# Nanobody design against a Streptomyces tetratricopeptide repeat protein

The target is a tetratricopeptide repeat protein from Streptomyces.

Target sequence: MFGASAVETLESCAGLSPVLAWVLDRKDEAVALVGRAVEGRTALLGPTHPSTLIARTYLLEFTAGPGTHPDAGAALVADCRGEVGPGHPITLDAELNHGFALVTAGRQPRALPLVRNVVSGSEHTYGIEHPKTLAARSLLSRVLGELGRFQEAAEQAELVADARTRVLGAGHPWTQWSLDRLAERQRDVDGGRNTGAEVQGETP

Starting nanobody, numbered sequentially along the chain rather than by an antibody scheme: DVQLVESGGGLVQPGGSLRLSCAASESIFRKYAMAWYRQGPGEQRELVAVIFKSGNATYADSVKGRFTISRDNAKNMVYLLMSNLRPEDTAVYYCNRLRGSPWGQGTQVTVSS

This is the structural model for those sequences.
Amino acid sequence: MFGASAVETLESCAGLSPVLAWVLDRKDEAVALVGRAVEGRTALLGPTHPSTLIARTYLLEFTAGPGTHPDAGAALVADCRGEVGPGHPITLDAELNHGFALVTAGRQPRALPLVRNVVSGSEHTYGIEHPKTLAARSLLSRVLGELGRFQEAAEQAELVADARTRVLGAGHPWTQWSLDRLAERQRDVDGGRNTGAEVQGETP
Amino acid sequence: DVQLVESGGGLVQPGGSLRLSCAASESIFRKYAMAWYRQGPGEQRELVAVIFKSGNATYADSVKGRFTISRDNAKNMVYLLMSNLRPEDTAVYYCNRLRGSPWGQGTQVTVSS
Repeated sequence: MFGASAVETLESCAGLSPVLAWVLDRKDEAVALVGRAVEGRTALLGPTHPSTLIARTYLLEFTAGPGTHPDAGAALVADCRGEVGPGHPITLDAELNHGFALVTAGRQPRALPLVRNVVSGSEHTYGIEHPKTLAARSLLSRVLGELGRFQEAAEQAELVADARTRVLGAGHPWTQWSLDRLAERQRDVDGGRNTGAEVQGETP
Repeated sequence: DVQLVESGGGLVQPGGSLRLSCAASESIFRKYAMAWYRQGPGEQRELVAVIFKSGNATYADSVKGRFTISRDNAKNMVYLLMSNLRPEDTAVYYCNRLRGSPWGQGTQVTVSS
């Protein structure tokens, strides 16, 4: 039972949604919860209030998938840039989630410049070993790999695995996940000498 | 042209030390994080240690503190220094790039009295 103001109640609801989605694997509940927060915060505070932008960013994260419209995050990113500016944590989060949405919609060429900018902005704002910077770099690795730029993808994946080993240790699940991604990227480099990769990857 | 050759295995007493060597081709060595794997009798091949191009390393829990992976960029060599060996370290040891295929013949390490 929340005894706080409507704004505090809506912020609490949005804050719970990542726990529901990723820790408790209750994604449908997370979508419903954050959807209500977006609606309530839009009505109370407006669509571009920072608290509303945060909720909209979570909604994009939880709803991105193969059927997601490629421009689903475009308005959100524009609103974040206009309201809090480029390089702001809210903007970087929205841009990362938009980049992920573009990737899942099969628009890797459009995702690439966006994700490169998120990596650069995150390095400046958070530092090179910060979890948010490493998450962005991991998405960059995926985008490069899906574009057939296998050596570049492997180099990004190695930077992530190396950094997570130093920061989180070898046993941490994110470190192990990153080693698996690095292994996949390195297999792509090997397989890139096959017919398809020769057409794309070996011509300068 | 596959250029991964493991050597340095042998019979050793418990508590002993052994250094494995892996000669890697320049093209593989420069492109990839390198790793040692091992396969005990009737077991699946398991990752033992990884060394990144930076020189930073990670280890399986079962060998942490006892094994050291290293690389010599000038010689295109990867090493695994094994200390305080135990009977459960008995395995064929393989060098490869991380997740690599195909595998070499490996080098046998046997720890027994």

Everything said here about structure and binding comes from computational prediction, with nothing measured.

## CDR2 and the helix around target D162

The first design makes the mutation F52→S in the binder, where the phenylalanine rests against target E158, A161, D162, L179 and L182. At a first look, the prediction is that this hurts binding. No reliable pose emerges, probably because serine is too small and polar to cover the nonpolar patch between two target helices. The starting nanobody remains the baseline.

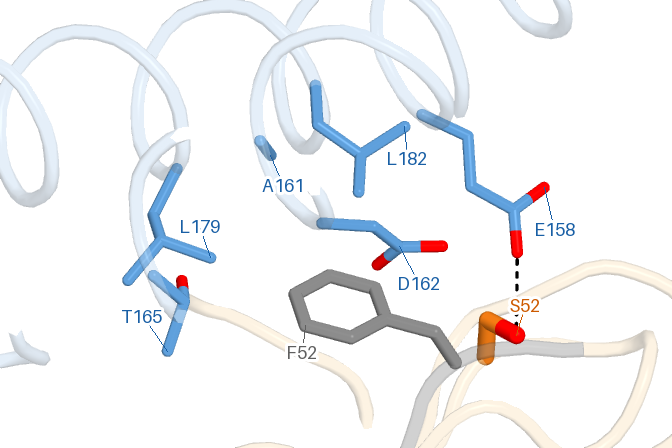
Binder F52→S beside target E158, A161, D162, L179 and L182, with the old side chain gray, the new one orange and target residues blue. Only one of the repeated predictions is pictured each time, with dashes for its possible hydrogen bonds; the text follows the consensus of the predictions, so the two can differ.

Next comes T58→D, at a binder threonine that only grazes target T165, A170 and L179. This is likely a setback, and the model cannot place the binder with confidence. A carboxylate may be costly to hold against such nonpolar neighbours, however light the original contact. T58 stays.

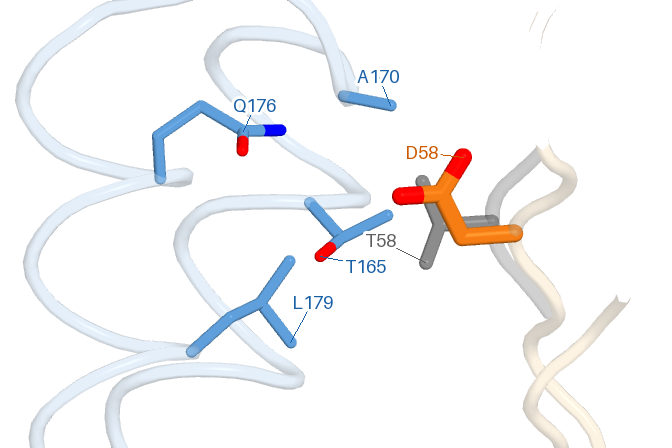
Binder T58→D with target T165, A170, Q176 and L179.

N56→F replaces a binder asparagine that hydrogen-bonds to target D162. Predicted affinity declines from the baseline, again without a trustworthy pose. A phenyl ring has no hydrogen-bond donor to offer the aspartate and may be too bulky here, so the asparagine is retained.

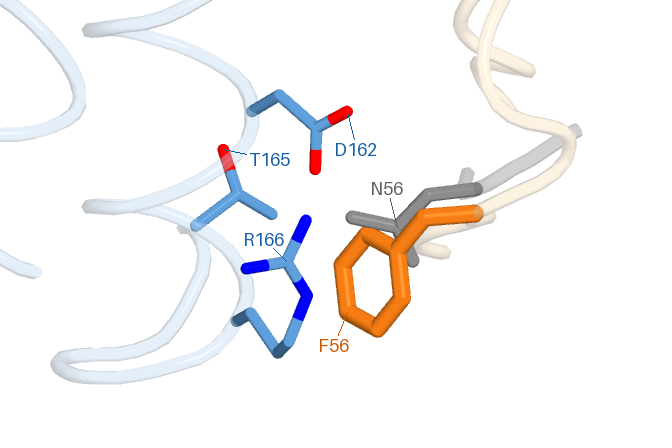
Binder N56→F near target D162, T165 and R166.

## CDR1 and CDR3 around target Q186

Binder Y32 lies against target Q186 and V189 and hydrogen-bonds to D190. With Y32→L, the nanobody is predicted to engage the target more strongly than the baseline does. The leucine keeps Q186 but now touches A154 and E155, while binder R30 gains contacts with target Q151 and V189. Binder K53 loses its salt bridge to target E158, and binder K31 is no longer close to the like charge of target R193. My reading is that leucine lets CDR1 settle into a better position, worth more than the polar bonds given up. This design becomes the baseline.

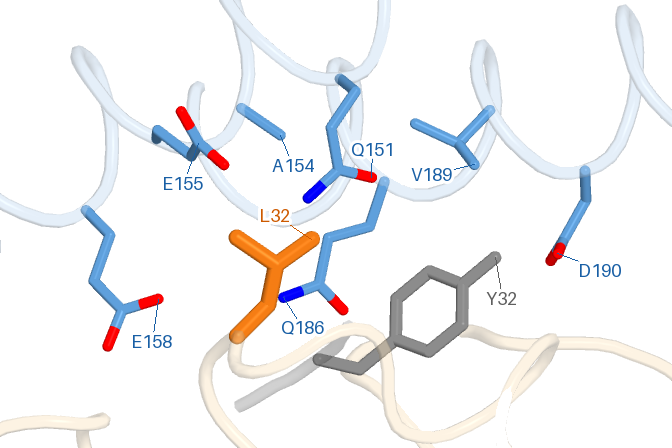
Binder Y32→L among target A154, E155, Q186, V189 and D190.

In CDR3, L98→F changes a leucine that contacts target L182 and A183 and makes a backbone hydrogen bond to Q186. On a quick reading of the prediction, this helps binding. The ring keeps L182 and A183 and reaches L179, plausibly covering more of the hydrophobic surface. The backbone bond goes, but binder R97 picks up a hydrogen bond to target Q186 and no longer sits close to R193. F98 joins L32 in the baseline.

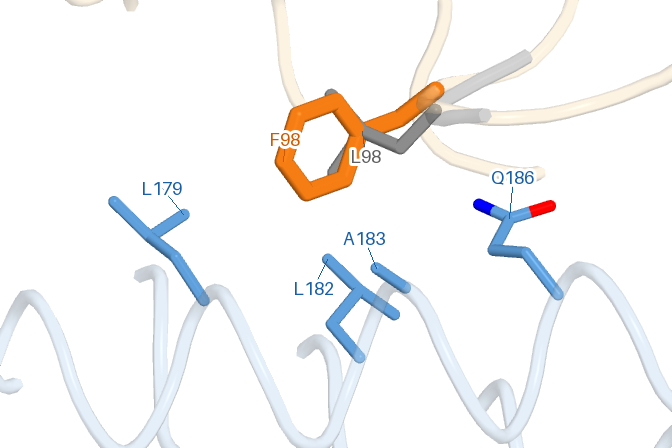
Binder L98→F with target L179, L182, A183 and Q186.

R97→S shortens the adjacent binder arginine, which lies along target Q186, hydrogen-bonds to it and forms a salt bridge with D190. The mutation is likely a step back. Serine makes no lasting contact with the target. Binder K31 takes over the salt bridge, but binder R30 loses target V189, and binder L32 trades A154 and Q186 for E158. The arginine seems to help position CDR1 as well as supply a charge, and it stays.

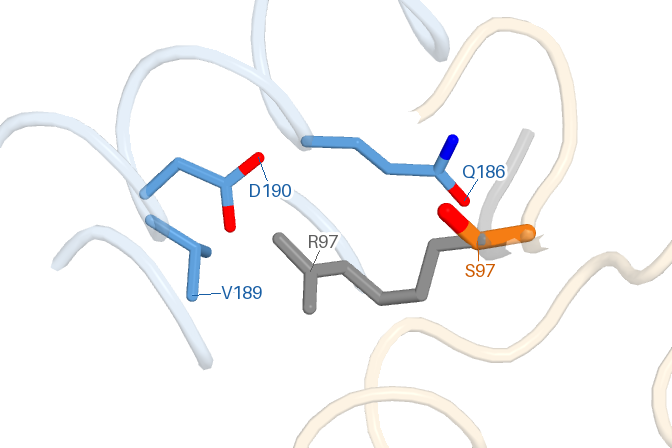
Binder R97→S near target Q186, V189 and D190.

L32→Y restores the original tyrosine, now alongside F98, in place of a leucine touching target Q151, A154, E155 and Q186. Computed affinity falls far below the baseline. Tyrosine returns to Q186, V189 and D190, and the salt bridge from binder K53 to target E158 reappears. However, binder R30 loses its backbone bond to target Q151 and its contact with V189, and binder A33 loses its backbone bond to E158. Both directions of this swap thus favor leucine, which is kept.

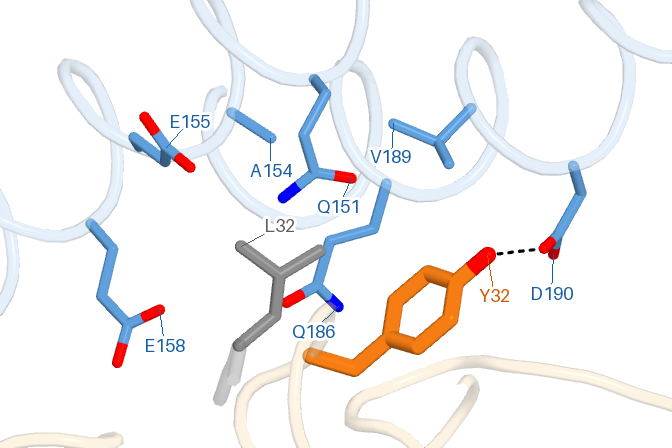
Binder L32→Y among target Q151, A154, E155, Q186, V189 and D190.

Binder R30 hydrogen-bonds to target Q151 through both backbone and side chain, and leans on V189. The R30→Q variant is expected to hold the target less strongly than the baseline. Glutamine finds no persistent partner, and binder R97 also loses its hold on target Q186. Arginine's longer reach may be what secures this edge of the interface, so it remains.

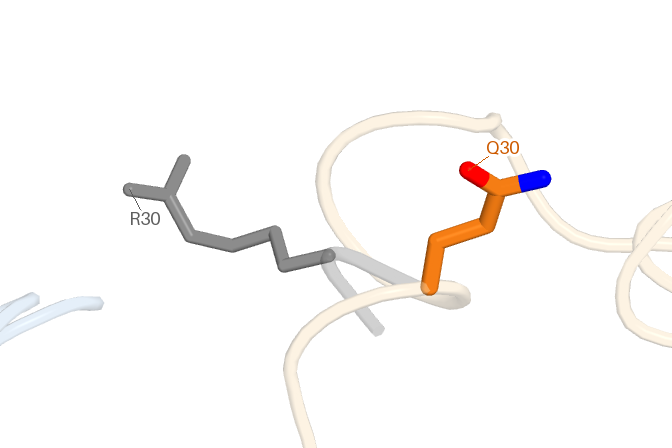
Binder R30→Q, with the old binder laid onto the new pose and no target residue near enough to draw.

A33→S adds a hydroxyl to a binder residue whose backbone hydrogen-bonds to target E158 and Q186. In the model, this seems to hurt binding. Serine keeps the backbone bond to E158 and adds a side-chain bond to it, but loses Q186. Binder R30 also gives up its backbone bond to target Q151 and its contact with V189, and binder R97 its bond to Q186. The new hydrogen bond apparently comes at the price of disturbing its neighbours, and A33 is retained.

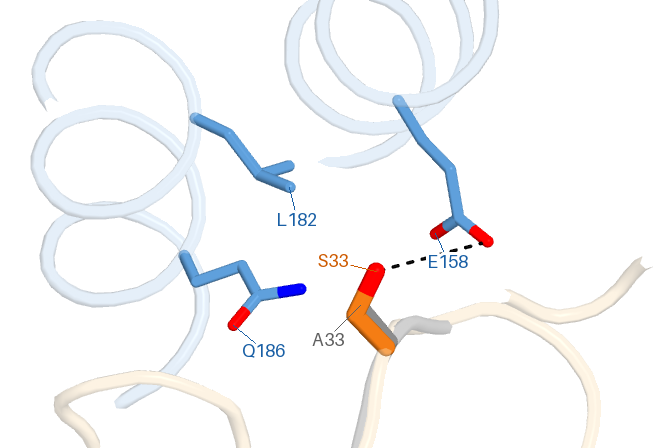
Binder A33→S with target E158, L182 and Q186.

L32→A trims the binder leucine that sits against target Q151, A154, E155 and Q186. This is likely a major setback. Alanine merely brushes E158 and Q186. Although binder K53 gains contact with target E158, binder R30 and R97 suffer the same losses as with S33. Taken with the tyrosine designs, this suggests that position 32 needs a medium-sized aliphatic side chain, and simply removing the ring is not enough. L32 stays.

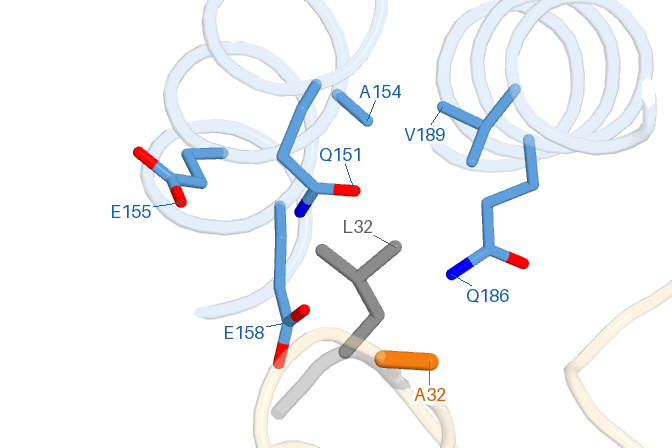
Binder L32→A among target Q151, A154, E155, E158 and Q186.

## Binder position 52 between the target helices

In the current baseline, binder F52 touches target E158, A161, D162, T165, L179 and L182. With F52→K, predicted affinity drops steeply, and no dependable pose is found. Lysine might look like a partner for the acidic E158 and D162, but it probably brings charge into a nonpolar spot without replacing the ring's broad surface. The mutation is dropped.

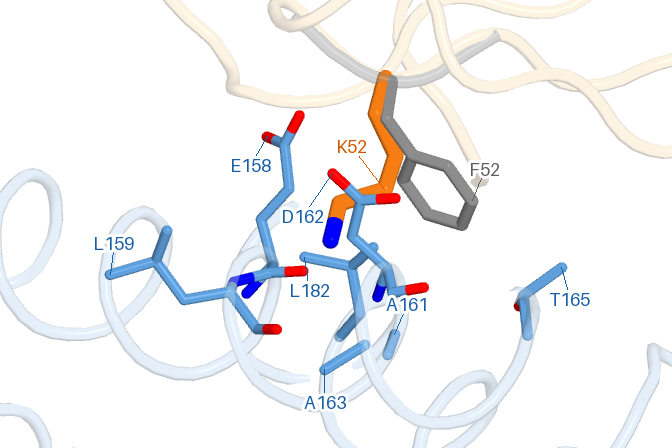
Binder F52→K, with the variant laid onto the earlier design's pose, near target E158, A161, D162, T165 and L182.

F52→L puts an aliphatic side chain in place of the same ring, against the same target patch. This variant is predicted to engage the target far less strongly than the baseline, and its placement is also uncertain. Since serine, lysine and leucine all fare worse, I infer that the site needs the size and flat shape of the ring as well as its hydrophobicity. F52 remains.

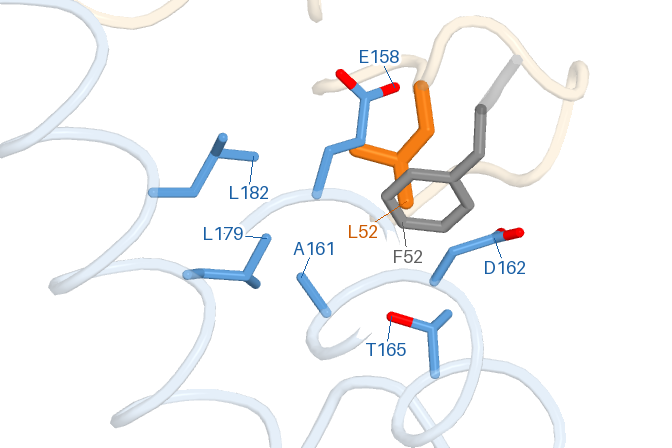
Binder F52→L with target E158, A161, D162, T165, L179 and L182.

## CDR3 along target A183 to D190

G100→S gives a side chain to a binder glycine that makes only glancing contact with target D190. A first pass over the prediction says it helps binding. The serine hydrogen-bonds to D190, and no other contacts change. A small donor seems to suit this carboxylate, and replacing glycine may also steady the loop. S100 is carried into the baseline.

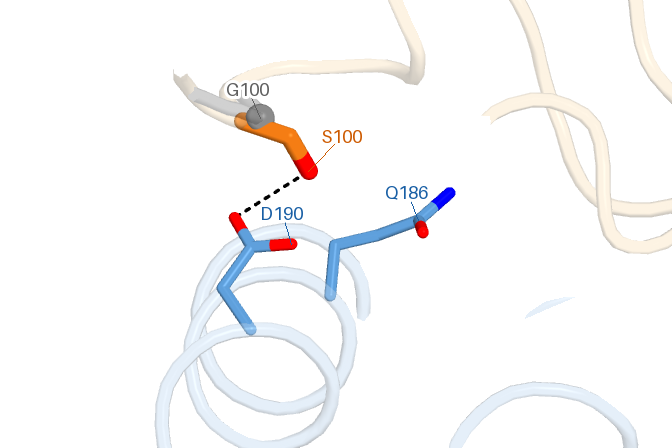
Binder G100→S near target Q186 and D190.

R99→M changes a binder arginine that rests on target A183. This is likely a wash. Methionine makes the same contact, which suggests that the arginine's aliphatic stem does the work and its charge matters little overall. The baseline keeps R99.

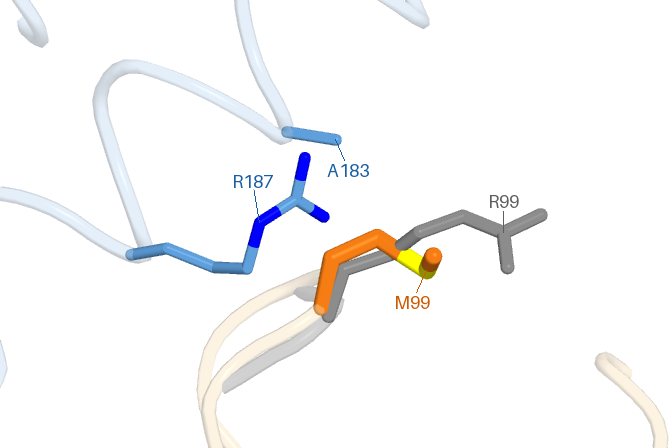
Binder R99→M beside target A183 and R187.

R99→N replaces that same arginine on target A183 with a short amide. Computed affinity improves on the baseline. Asparagine keeps the contact and adds a hydrogen bond to the A183 backbone, although binder F98 loses touch with target L179. Because methionine also removes the charge and brings no predicted gain, the new bond is the more plausible explanation. N99 enters the baseline.

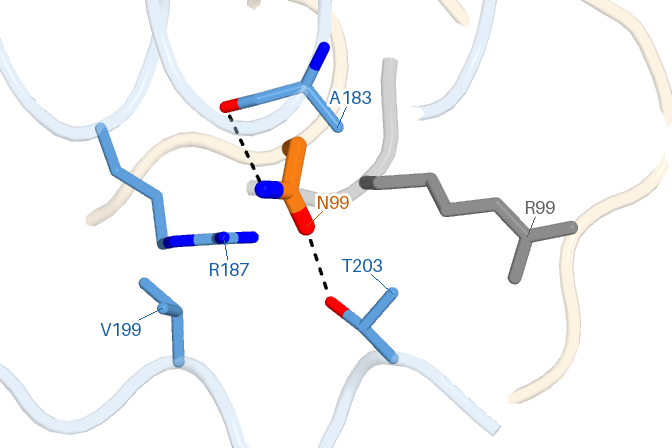
Binder R99→N with target A183 and R187.

Binder R97 now lies against target Q186 and V189, with a hydrogen bond to Q186 and a salt bridge to D190. The R97→Y variant is expected to bind much more weakly than the baseline. Tyrosine hydrogen-bonds to D190 and, through its backbone, to Q186, but cannot form the salt bridge. Binder F98 regains target L179, while binder N99 loses A183 and binder R30 loses its side-chain bond to Q151. As with serine, the disruption spreads to CDR1, suggesting that arginine's length, flexibility and charge together organize this region. R97 is kept.

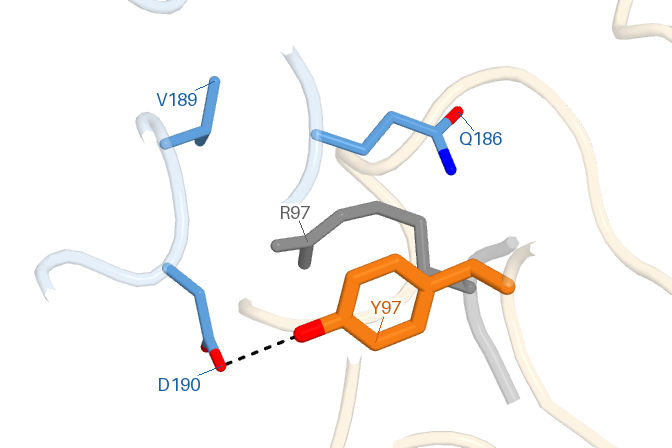
Binder R97→Y near target Q186, V189 and D190.

## The assembled interface

The best design carries Y32→L, L98→F, R99→N and G100→S. It is predicted to bind far better than the starting nanobody, and its interface is modelled with confidence.

Final sequence: DVQLVESGGGLVQPGGSLRLSCAASESIFRKLAMAWYRQGPGEQRELVAVIFKSGNATYADSVKGRFTISRDNAKNMVYLLMSNLRPEDTAVYYCNRFNSSPWGQGTQVTVSS

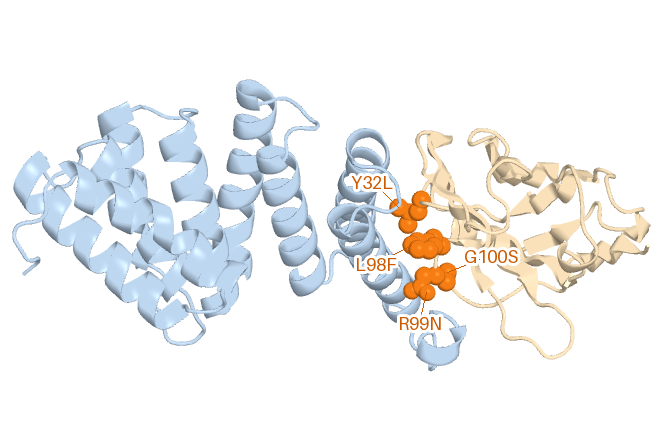
The whole final complex, with the target pale blue, the binder pale orange and the side chains that differ from the start shown as orange spheres.

## What this target wants from a binder

The predictions favor aromatic rings on the nonpolar surface around target L182, with binder F52 extending toward A161 and L179, and F98 covering A183. In CDR1 they favor leucine at 32 against target A154, E155 and Q186, alanine at 33 with its backbone bonded to E158 and Q186, and arginine at 30 reaching Q151 and V189.

Around that core, the favored side chains are mostly hydrogen-bond donors. Binder R97 pairs with target Q186 and D190, S100 with D190, and N99 with the A183 backbone. Binder N56 bonds to target D162, as does S54, which is untested.

The predictions argue against small, charged or aliphatic replacements for binder F52, tyrosine or alanine at 32, a bulky hydrophobe at 56, an acid at 58, and replacing R30 with glutamine or R97 with serine or tyrosine. They also discourage adding a polar bond that unsettles the surrounding contacts, as serine at 33 appears to do.